Shaping a helical minibinder to a bacterial lysine--tRNA ligase

The site on lysine--tRNA ligase from Pseudomonadota poses a problem of mixed chemistry. Leucines and aromatic rings lie along its helices, interspersed with charged and polar groups. A binder has to cover the greasy parts without stranding a charge or a hydrogen-bonding group away from water.

Target sequence: MLLNLVSAANASNKDVLWGFIKREAPDATPETDPLLDHLVGYALRYYADFVAPTKKFRAADAKERAALEDLATRLENWDGALDGETLQTMVFAVGTEHAFDPLRLWFTAIYEVCLGQSQGPRFGGFIALYGVKESAKLIRDSLARG

Starting binder, 83 residues: GDSDEEIKELVRELKRYRTEFMREMERGMSREEFREGISQIIDMLIKLAIRIPKSGNSKELIEEVERMLEFTEEARKKYRREQ

Backbone model:
């Protein structure tokens, strides 16, 4: 579960992995938990060997860019509930308001542009776990990539 | 207590999963199957390591985690050579 989220988010350094670990073990540090730090190192090697080569990022087209910029803006200004269902409803609304039909094309754009993969987790649930601000930054960084 | 039972269950699940992963590797695994299997083992090891007590006698649990890490590393090397 944790490693799948990190892999979806294209996490490639110890700080991101340790961020997820601290959500379950807030007092853990690399200094106090060298076994965990060793495992983080293995996870990064796994990412480099088996996940990073499978990532296939593409640029957003004009419609996809507009929708992703809208989504990032809504996340940056988000003042609603932080649960995955509420966030998923907003993610759906962006897709319908930007005329994605069928709506699966919107989710394909999110996955291919932002996560570098053809499928992925329900993005509302992803945002709830990854973080609202962190997800907005991910989207902005993805759009800046090209 | 409650933590001890969770640890025992995680160790049991991990050993079961390792045995099944070894069997599937002998049959031949797709790149996706191998990726998912290793990811699951690493996730289980992280969950276990979070729960290992920092004080007290945890030597056997730490050694078990280290053996599983060696297993995953040897599996990764073998798989890469056979690609």

The binder meets the target with its second and third helices. All structures and outcomes here are computed rather than measured, with each effect inferred by comparing how well the predicted interfaces are rated. Each design is made from the running best, initially the starting binder, and is compared with it.

Design 1. The mutation R31Y replaces a helix 2 arginine that hydrogen-bonds to the backbone of target Asp49. The modelled interaction gets stronger, and this becomes the running best. Tyr31 bonds to the backbone of target Phe50 and lies against Phe50 and Thr54. Tyrosine probably suits this spot because it keeps a hydrogen bond while adding a flat surface beside an aromatic neighbour.

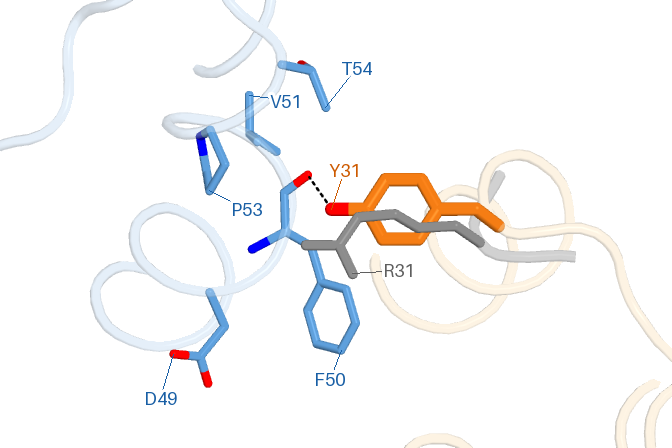
R31Y near target Asp49, Phe50 and Thr54, with the old side chain in gray, the new one in orange and target residues in blue. Throughout, dashed lines are the polar contacts of just the one model drawn; a bond that most other predictions lack is treated as absent in the text.

Design 2. R35L, S39T, D43A and E73K come together. Binder Arg35 touches target Tyr46 and Phe50, Ser39 bonds to target Asn4, Asp43 bonds to the backbone of target Met1 to Leu3, and Glu73 grazes target Tyr42. The prediction is essentially unchanged, and the running best stays. Leu35 keeps the aromatic contacts, Thr39 meets target Ser7, Ala43 meets Leu3 and Val6, and Lys73 rests on Tyr42. Binder Tyr31 and Phe34 lose their packing against Phe50, so gains and losses may cancel.

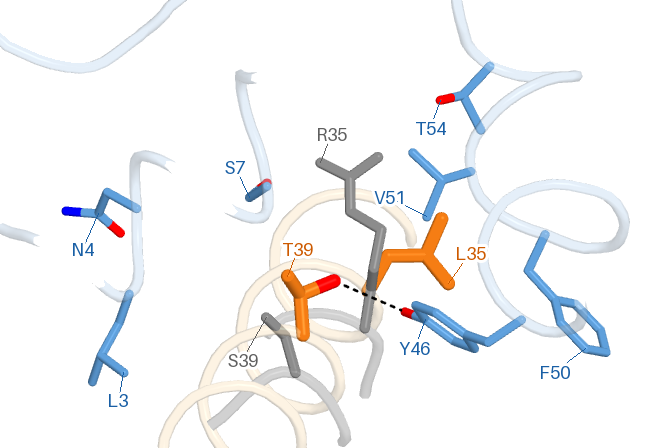
R35L and S39T near target Asn4, Ser7, Tyr46 and Phe50.

Design 3. D43F and K54H replace the binder aspartate that holds the target's first residues and the lysine paired with target Asp33. The design underperforms in silico and is dropped. Phe43 touches only target Leu3, and His54 finds no lasting partner. Losing the salt bridge or crowding the target's N-terminus with a ring could each explain this.

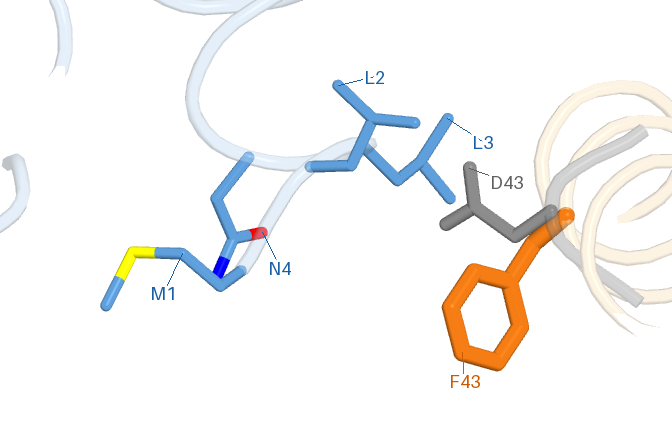
D43F beside target Met1, Leu2, Leu3 and Asn4.

Design 4. R51Y and R76F put rings in place of binder arginines. Arg51 forms a salt bridge with target Glu24, while Arg76 pairs with target Asp49 and touches Phe50. This design comes out far behind in the prediction and is discarded. The binder cannot be placed reliably, so there are no new contacts to interpret. Both lost charges and added bulk are possible causes.

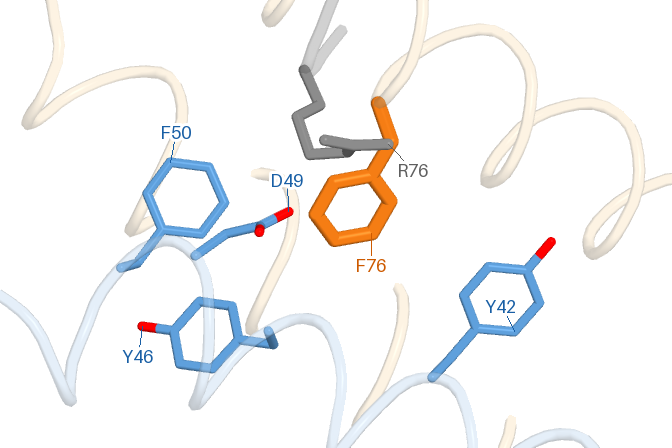
R76F near target Tyr42, Tyr46, Asp49 and Phe50.

Design 5. The mutations are F34L, S39Q, L69E and T72L. Binder Phe34 touches target Phe50, Ser39 contacts Asn4 and Tyr46, Leu69 sits against His38, Leu39 and Tyr42, and Thr72 bonds to Tyr42. The modelled interaction gets much weaker, and none is kept. No trustworthy arrangement emerges. L69E is a natural suspect because it puts a charge into a largely nonpolar contact, but it is not tested alone.

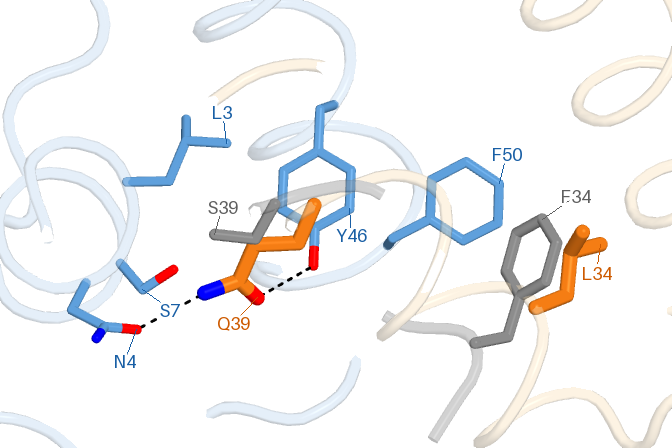
S39Q and F34L near target Asn4, Tyr46 and Phe50.

Design 6. I38H, S39T, R76A and R80K span both contact helices. Binder Ile38 and Ser39 lean on target Tyr46, with Ser39 also bonded to Asn4; Arg76 contacts target Asp49 and Phe50, and Arg80 has no steady partner. The combination outperforms in silico and becomes the running best. Binder His38 bonds to target Tyr42 while still touching Tyr46, Thr39 bonds to Tyr46 and touches Leu3, and Ala76 and Lys80 both meet Phe50. Polar partners for the target's tyrosines plausibly help, although the credit belongs to the group. The salt bridge to Asp49 is dispensable in this setting.

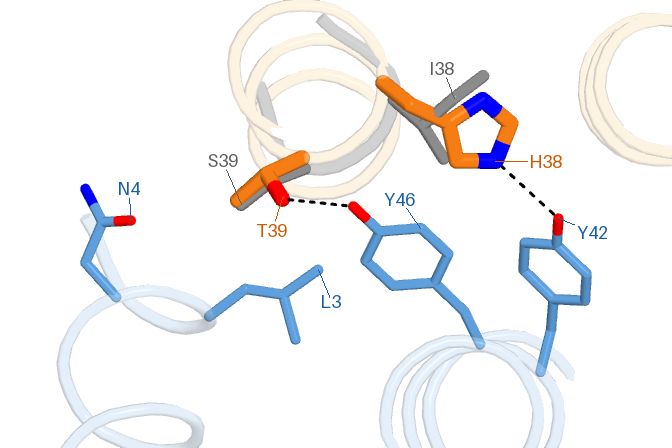
S39T and I38H near target Leu3, Asn4, Tyr42 and Tyr46.

Design 7. I42M, L45F, T72K and A76V bring in longer or bulkier side chains. Binder Ile42 touches target Leu3, Tyr42 and Tyr46, Leu45 touches Leu39, Thr72 brushes Tyr42, and Ala76 touches Phe50. The result falls behind in the prediction and is set aside. Met42 contacts target Leu3 and Leu39 but neither tyrosine, Phe45 and Val76 keep their predecessors' partners, and Lys72 has none. Hydrogen bonds from binder Arg35 and His38 vanish, suggesting that the larger residues disturb the fit.

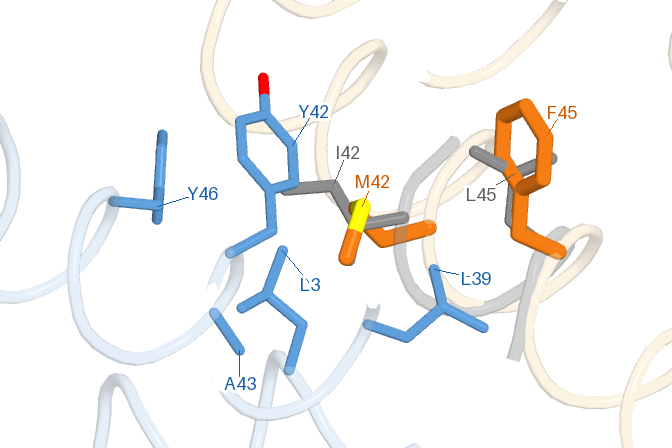
I42M and L45F near target Leu3, Leu39, Tyr42 and Tyr46.

Design 8. Next come H38R, D43N, E73F and A76M. Binder His38 engages target Tyr42 and Tyr46, Asp43 holds the target's N-terminus, Glu73 touches Tyr42 and pairs with Arg45, and Ala76 meets Phe50. The design underperforms badly in silico, so the running best stands. Its placement is too uncertain to yield contacts. Crowding around the target's rings is a possibility, but no single mutation can be blamed.

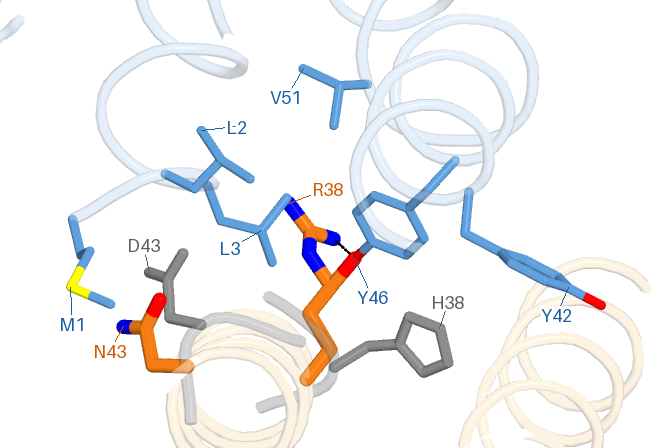
D43N and H38R near target Met1, Leu2, Leu3, Tyr42 and Tyr46.

Design 9. R35L and P53K both fall in helix 2. Binder Arg35 touches target Val51 and bonds to Thr54 and, through the backbone, to Tyr46; Pro53 makes no lasting contact. The modelled interaction gets stronger, giving a new running best. Leu35 keeps the backbone bond and settles against target Tyr46 and Phe50. Lys53 reaches target Ala25 and Ala28 and forms salt bridges with Asp27 and Asp33, while binder Asp43 lets go of Met1. A positive charge suits this acidic loop, and removing proline may steady the helix. R35L also appeared in design 2 without a net gain, which hints at P53K without isolating it.

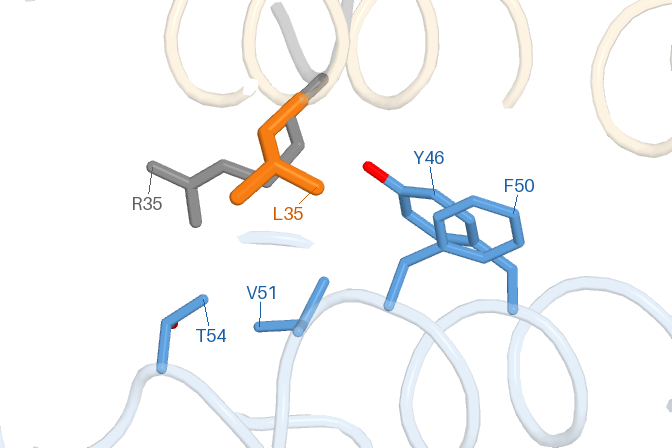
R35L beside target Tyr46, Phe50, Val51 and Thr54.

Design 10. The mutations are N57S, V65L, E66D and E73L. Binder Asn57, in a loop, skims target Asp33; Val65 and Glu66 touch target Leu35, with Glu66 also bonded to His38; Glu73 contacts Tyr42 and Arg45. This set comes out behind in the prediction and is not kept. Ser57 has no partner, Leu65 stays on target Leu35, Asp66 keeps only the hydrogen bond, and Leu73 keeps only Tyr42. Several modest losses may add up, including the shorter acid's lost reach to Leu35.

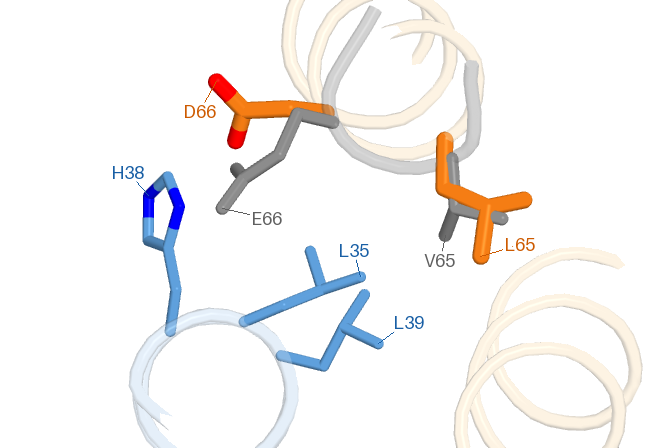
E66D and V65L near target Leu35, His38 and Leu39.

Design 11. E73K alone reverses the charge of a binder residue that rests on target Tyr42 and pairs with Arg45. The modelled interaction holds level, and Glu73 is retained. Lys73 still lies against Tyr42, but now places a positive charge near Arg45. The salt bridge apparently contributes little, perhaps because water screens it.

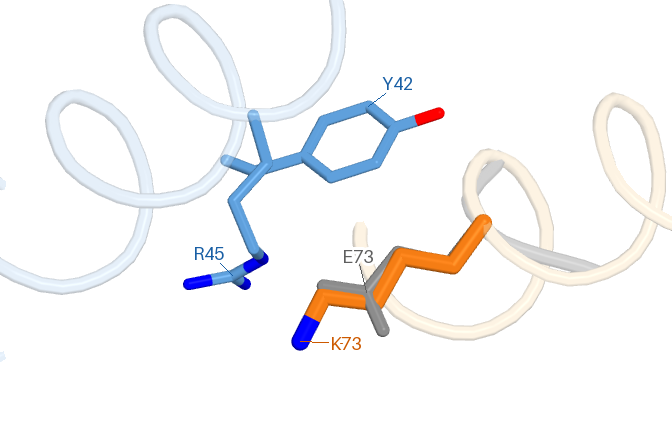
E73K beside target Tyr42 and Arg45.

Design 12. D43A accompanies E73K. Binder Asp43 now has no steady partner, while Glu73 contacts target Tyr42 and Arg45. The design ties with the running best in silico and is not adopted. Ala43 touches target Leu2, and Lys73 again sits on Tyr42 near Arg45. Neither acid appears necessary here.

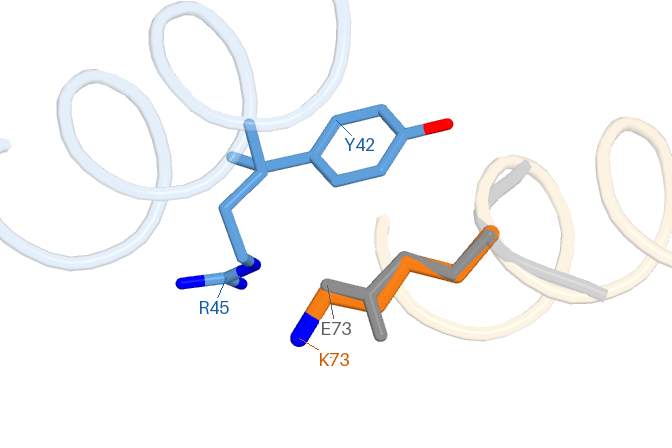
E73K, one of this design's mutations, near target Tyr42 and Arg45.

Design 13. F21H alters a helix 1 residue with no steady target contact, and Y79F removes the hydroxyl from a binder ring that grazes target Phe50. The prediction hardly moves, and neither is carried forward. His21 remains out of contact and Phe79 only brushes Phe50, so both positions seem peripheral.

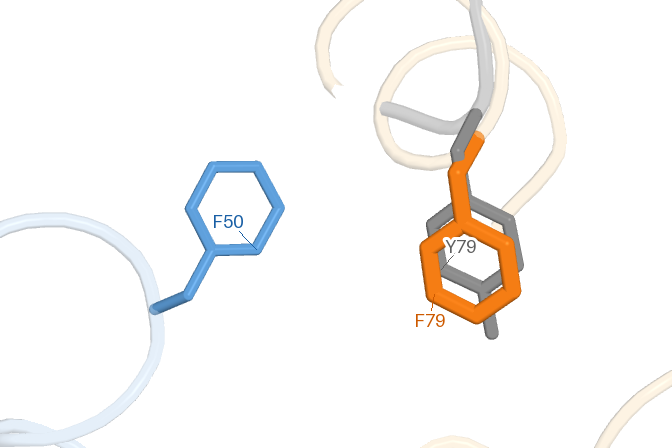
Y79F near target Phe50.

Design 14. E5A removes a helix 1 charge that has no partner on the target. The design comes out even, leaving the running best in place. Ala5 makes no contact either, which probably explains the indifference.

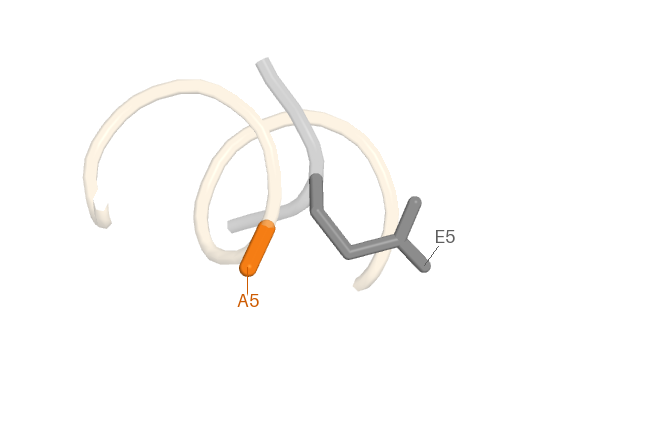
E5A, with no target residue close enough to be drawn.

Design 15. D2R, V11M and Q40E change binder residues without stable target contacts, while E73K again replaces the partner of target Tyr42 and Arg45. The set performs about equally in silico and is left behind. Arg2 and Met11 stay out of contact, Glu40 just reaches target Asn4, and Lys73 behaves as before. These positions appear tolerant.

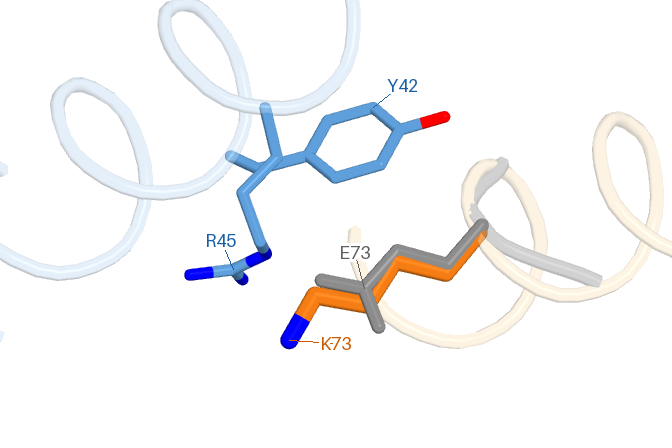
E73K, the helix 3 mutation in this set, near target Tyr42 and Arg45.

Design 16. A49G removes a binder methyl group that nestles against target Leu35 and Leu36. The modelled interaction is about as strong as before, and Ala49 stays. Gly49 only skims those leucines and target Leu39, and neighbouring binder residues lose contacts too. The contacts do not explain why this costs so little.

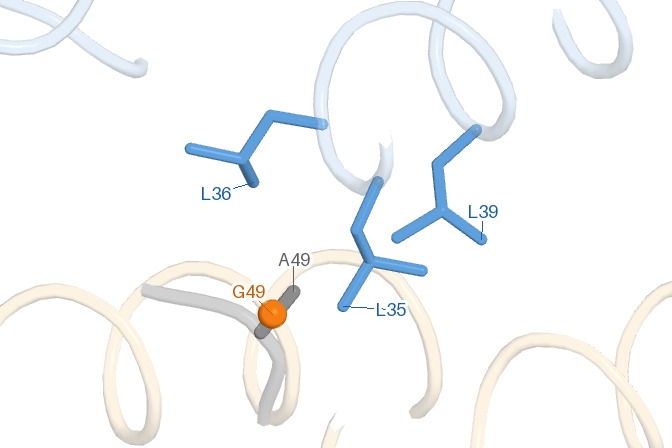
A49G near target Leu35, Leu36 and Leu39.

Design 17. E66H replaces the binder glutamate that touches target Leu35 and bonds to target His38. The prediction shows no clear difference, so the running best is unchanged. His66 keeps the Leu35 contact without the hydrogen bond, and binder Asp43 regains a bond to the backbone of target Leu3. The bond to His38 seems optional.

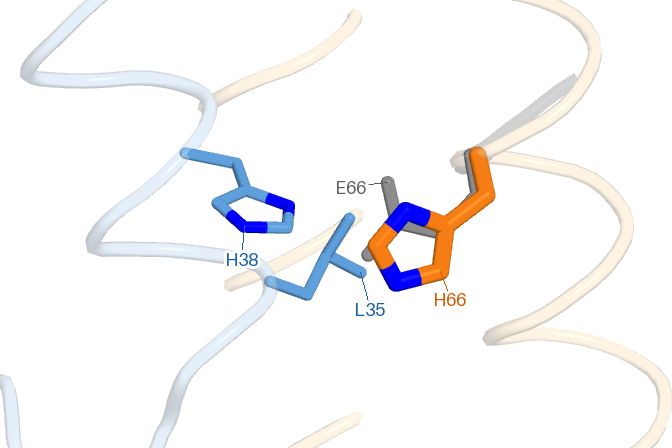
E66H beside target Leu35 and His38.

Design 18. D43A is tried alone, on a binder aspartate without a stable partner. It comes out level in the prediction and is not kept. Ala43 touches target Leu2 and Leu3 to no evident benefit, suggesting that the target's N-terminus matters little to this version of the binder.

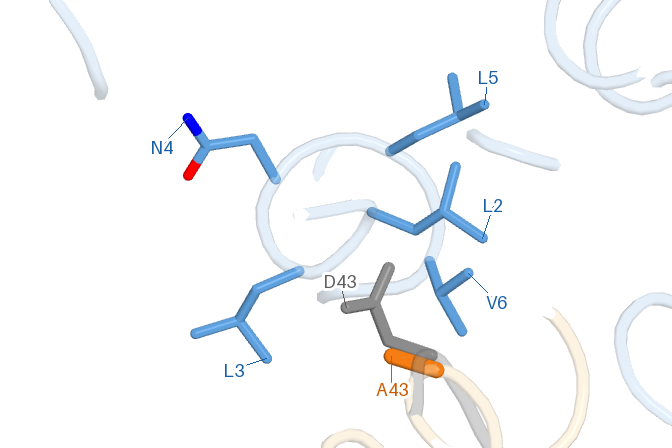
D43A near target Leu2, Leu3 and Val6.

The overall best is design 9, which comes out far ahead of the starting binder in the prediction and has a confidently modelled interface. It carries R31Y, R35L, I38H, S39T, P53K, R76A and R80K.

Final binder: GDSDEEIKELVRELKRYRTEFMREMERGMSYEEFLEGHTQIIDMLIKLAIRIKKSGNSKELIEEVERMLEFTEEAAKKYKREQ

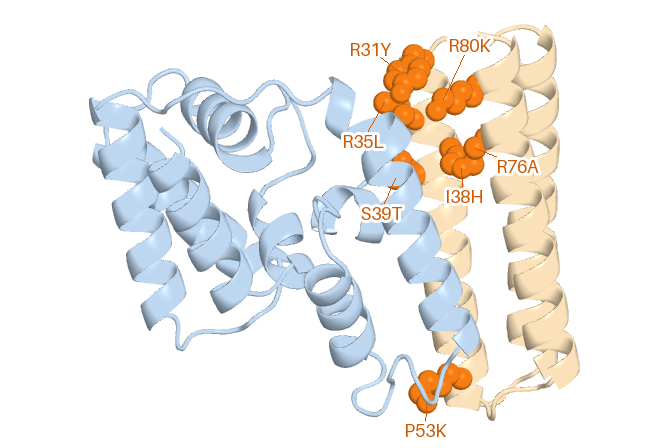
The final complex, with the target in pale blue, the binder in pale orange and side chains that differ from the start as orange spheres.

The predictions favor close cover of the target's aromatic patch. Binder Tyr31, Phe34, Leu35, Ala76 and Lys80 surround target Phe50, and tyrosine at 31 is the only gain traced to a single mutation. At target Tyr42 and Tyr46, the favored arrangement combines hydrogen bonds from binder His38 and Thr39 with nonpolar contact from Ile42.

Along the target's aliphatic stretch of Ile21, Leu35, Leu36 and Leu39, the favored design keeps nonpolar side chains at binder positions 45, 46, 49, 50, 62, 65 and 69. At the acidic end it offers positive charge, with binder Lys53 facing target Asp27 and Asp33 and Lys54 facing Glu24. Binder position 43 accepts alanine, 66 accepts histidine and 73 accepts either charge, with no predicted gain.

The predictions argue against adding bulk at binder positions 42, 45 and 76, putting a charge at 69, or removing the positive charges at 51 and 54. These warnings all come from combined mutations, so they are less certain than the case for Tyr31.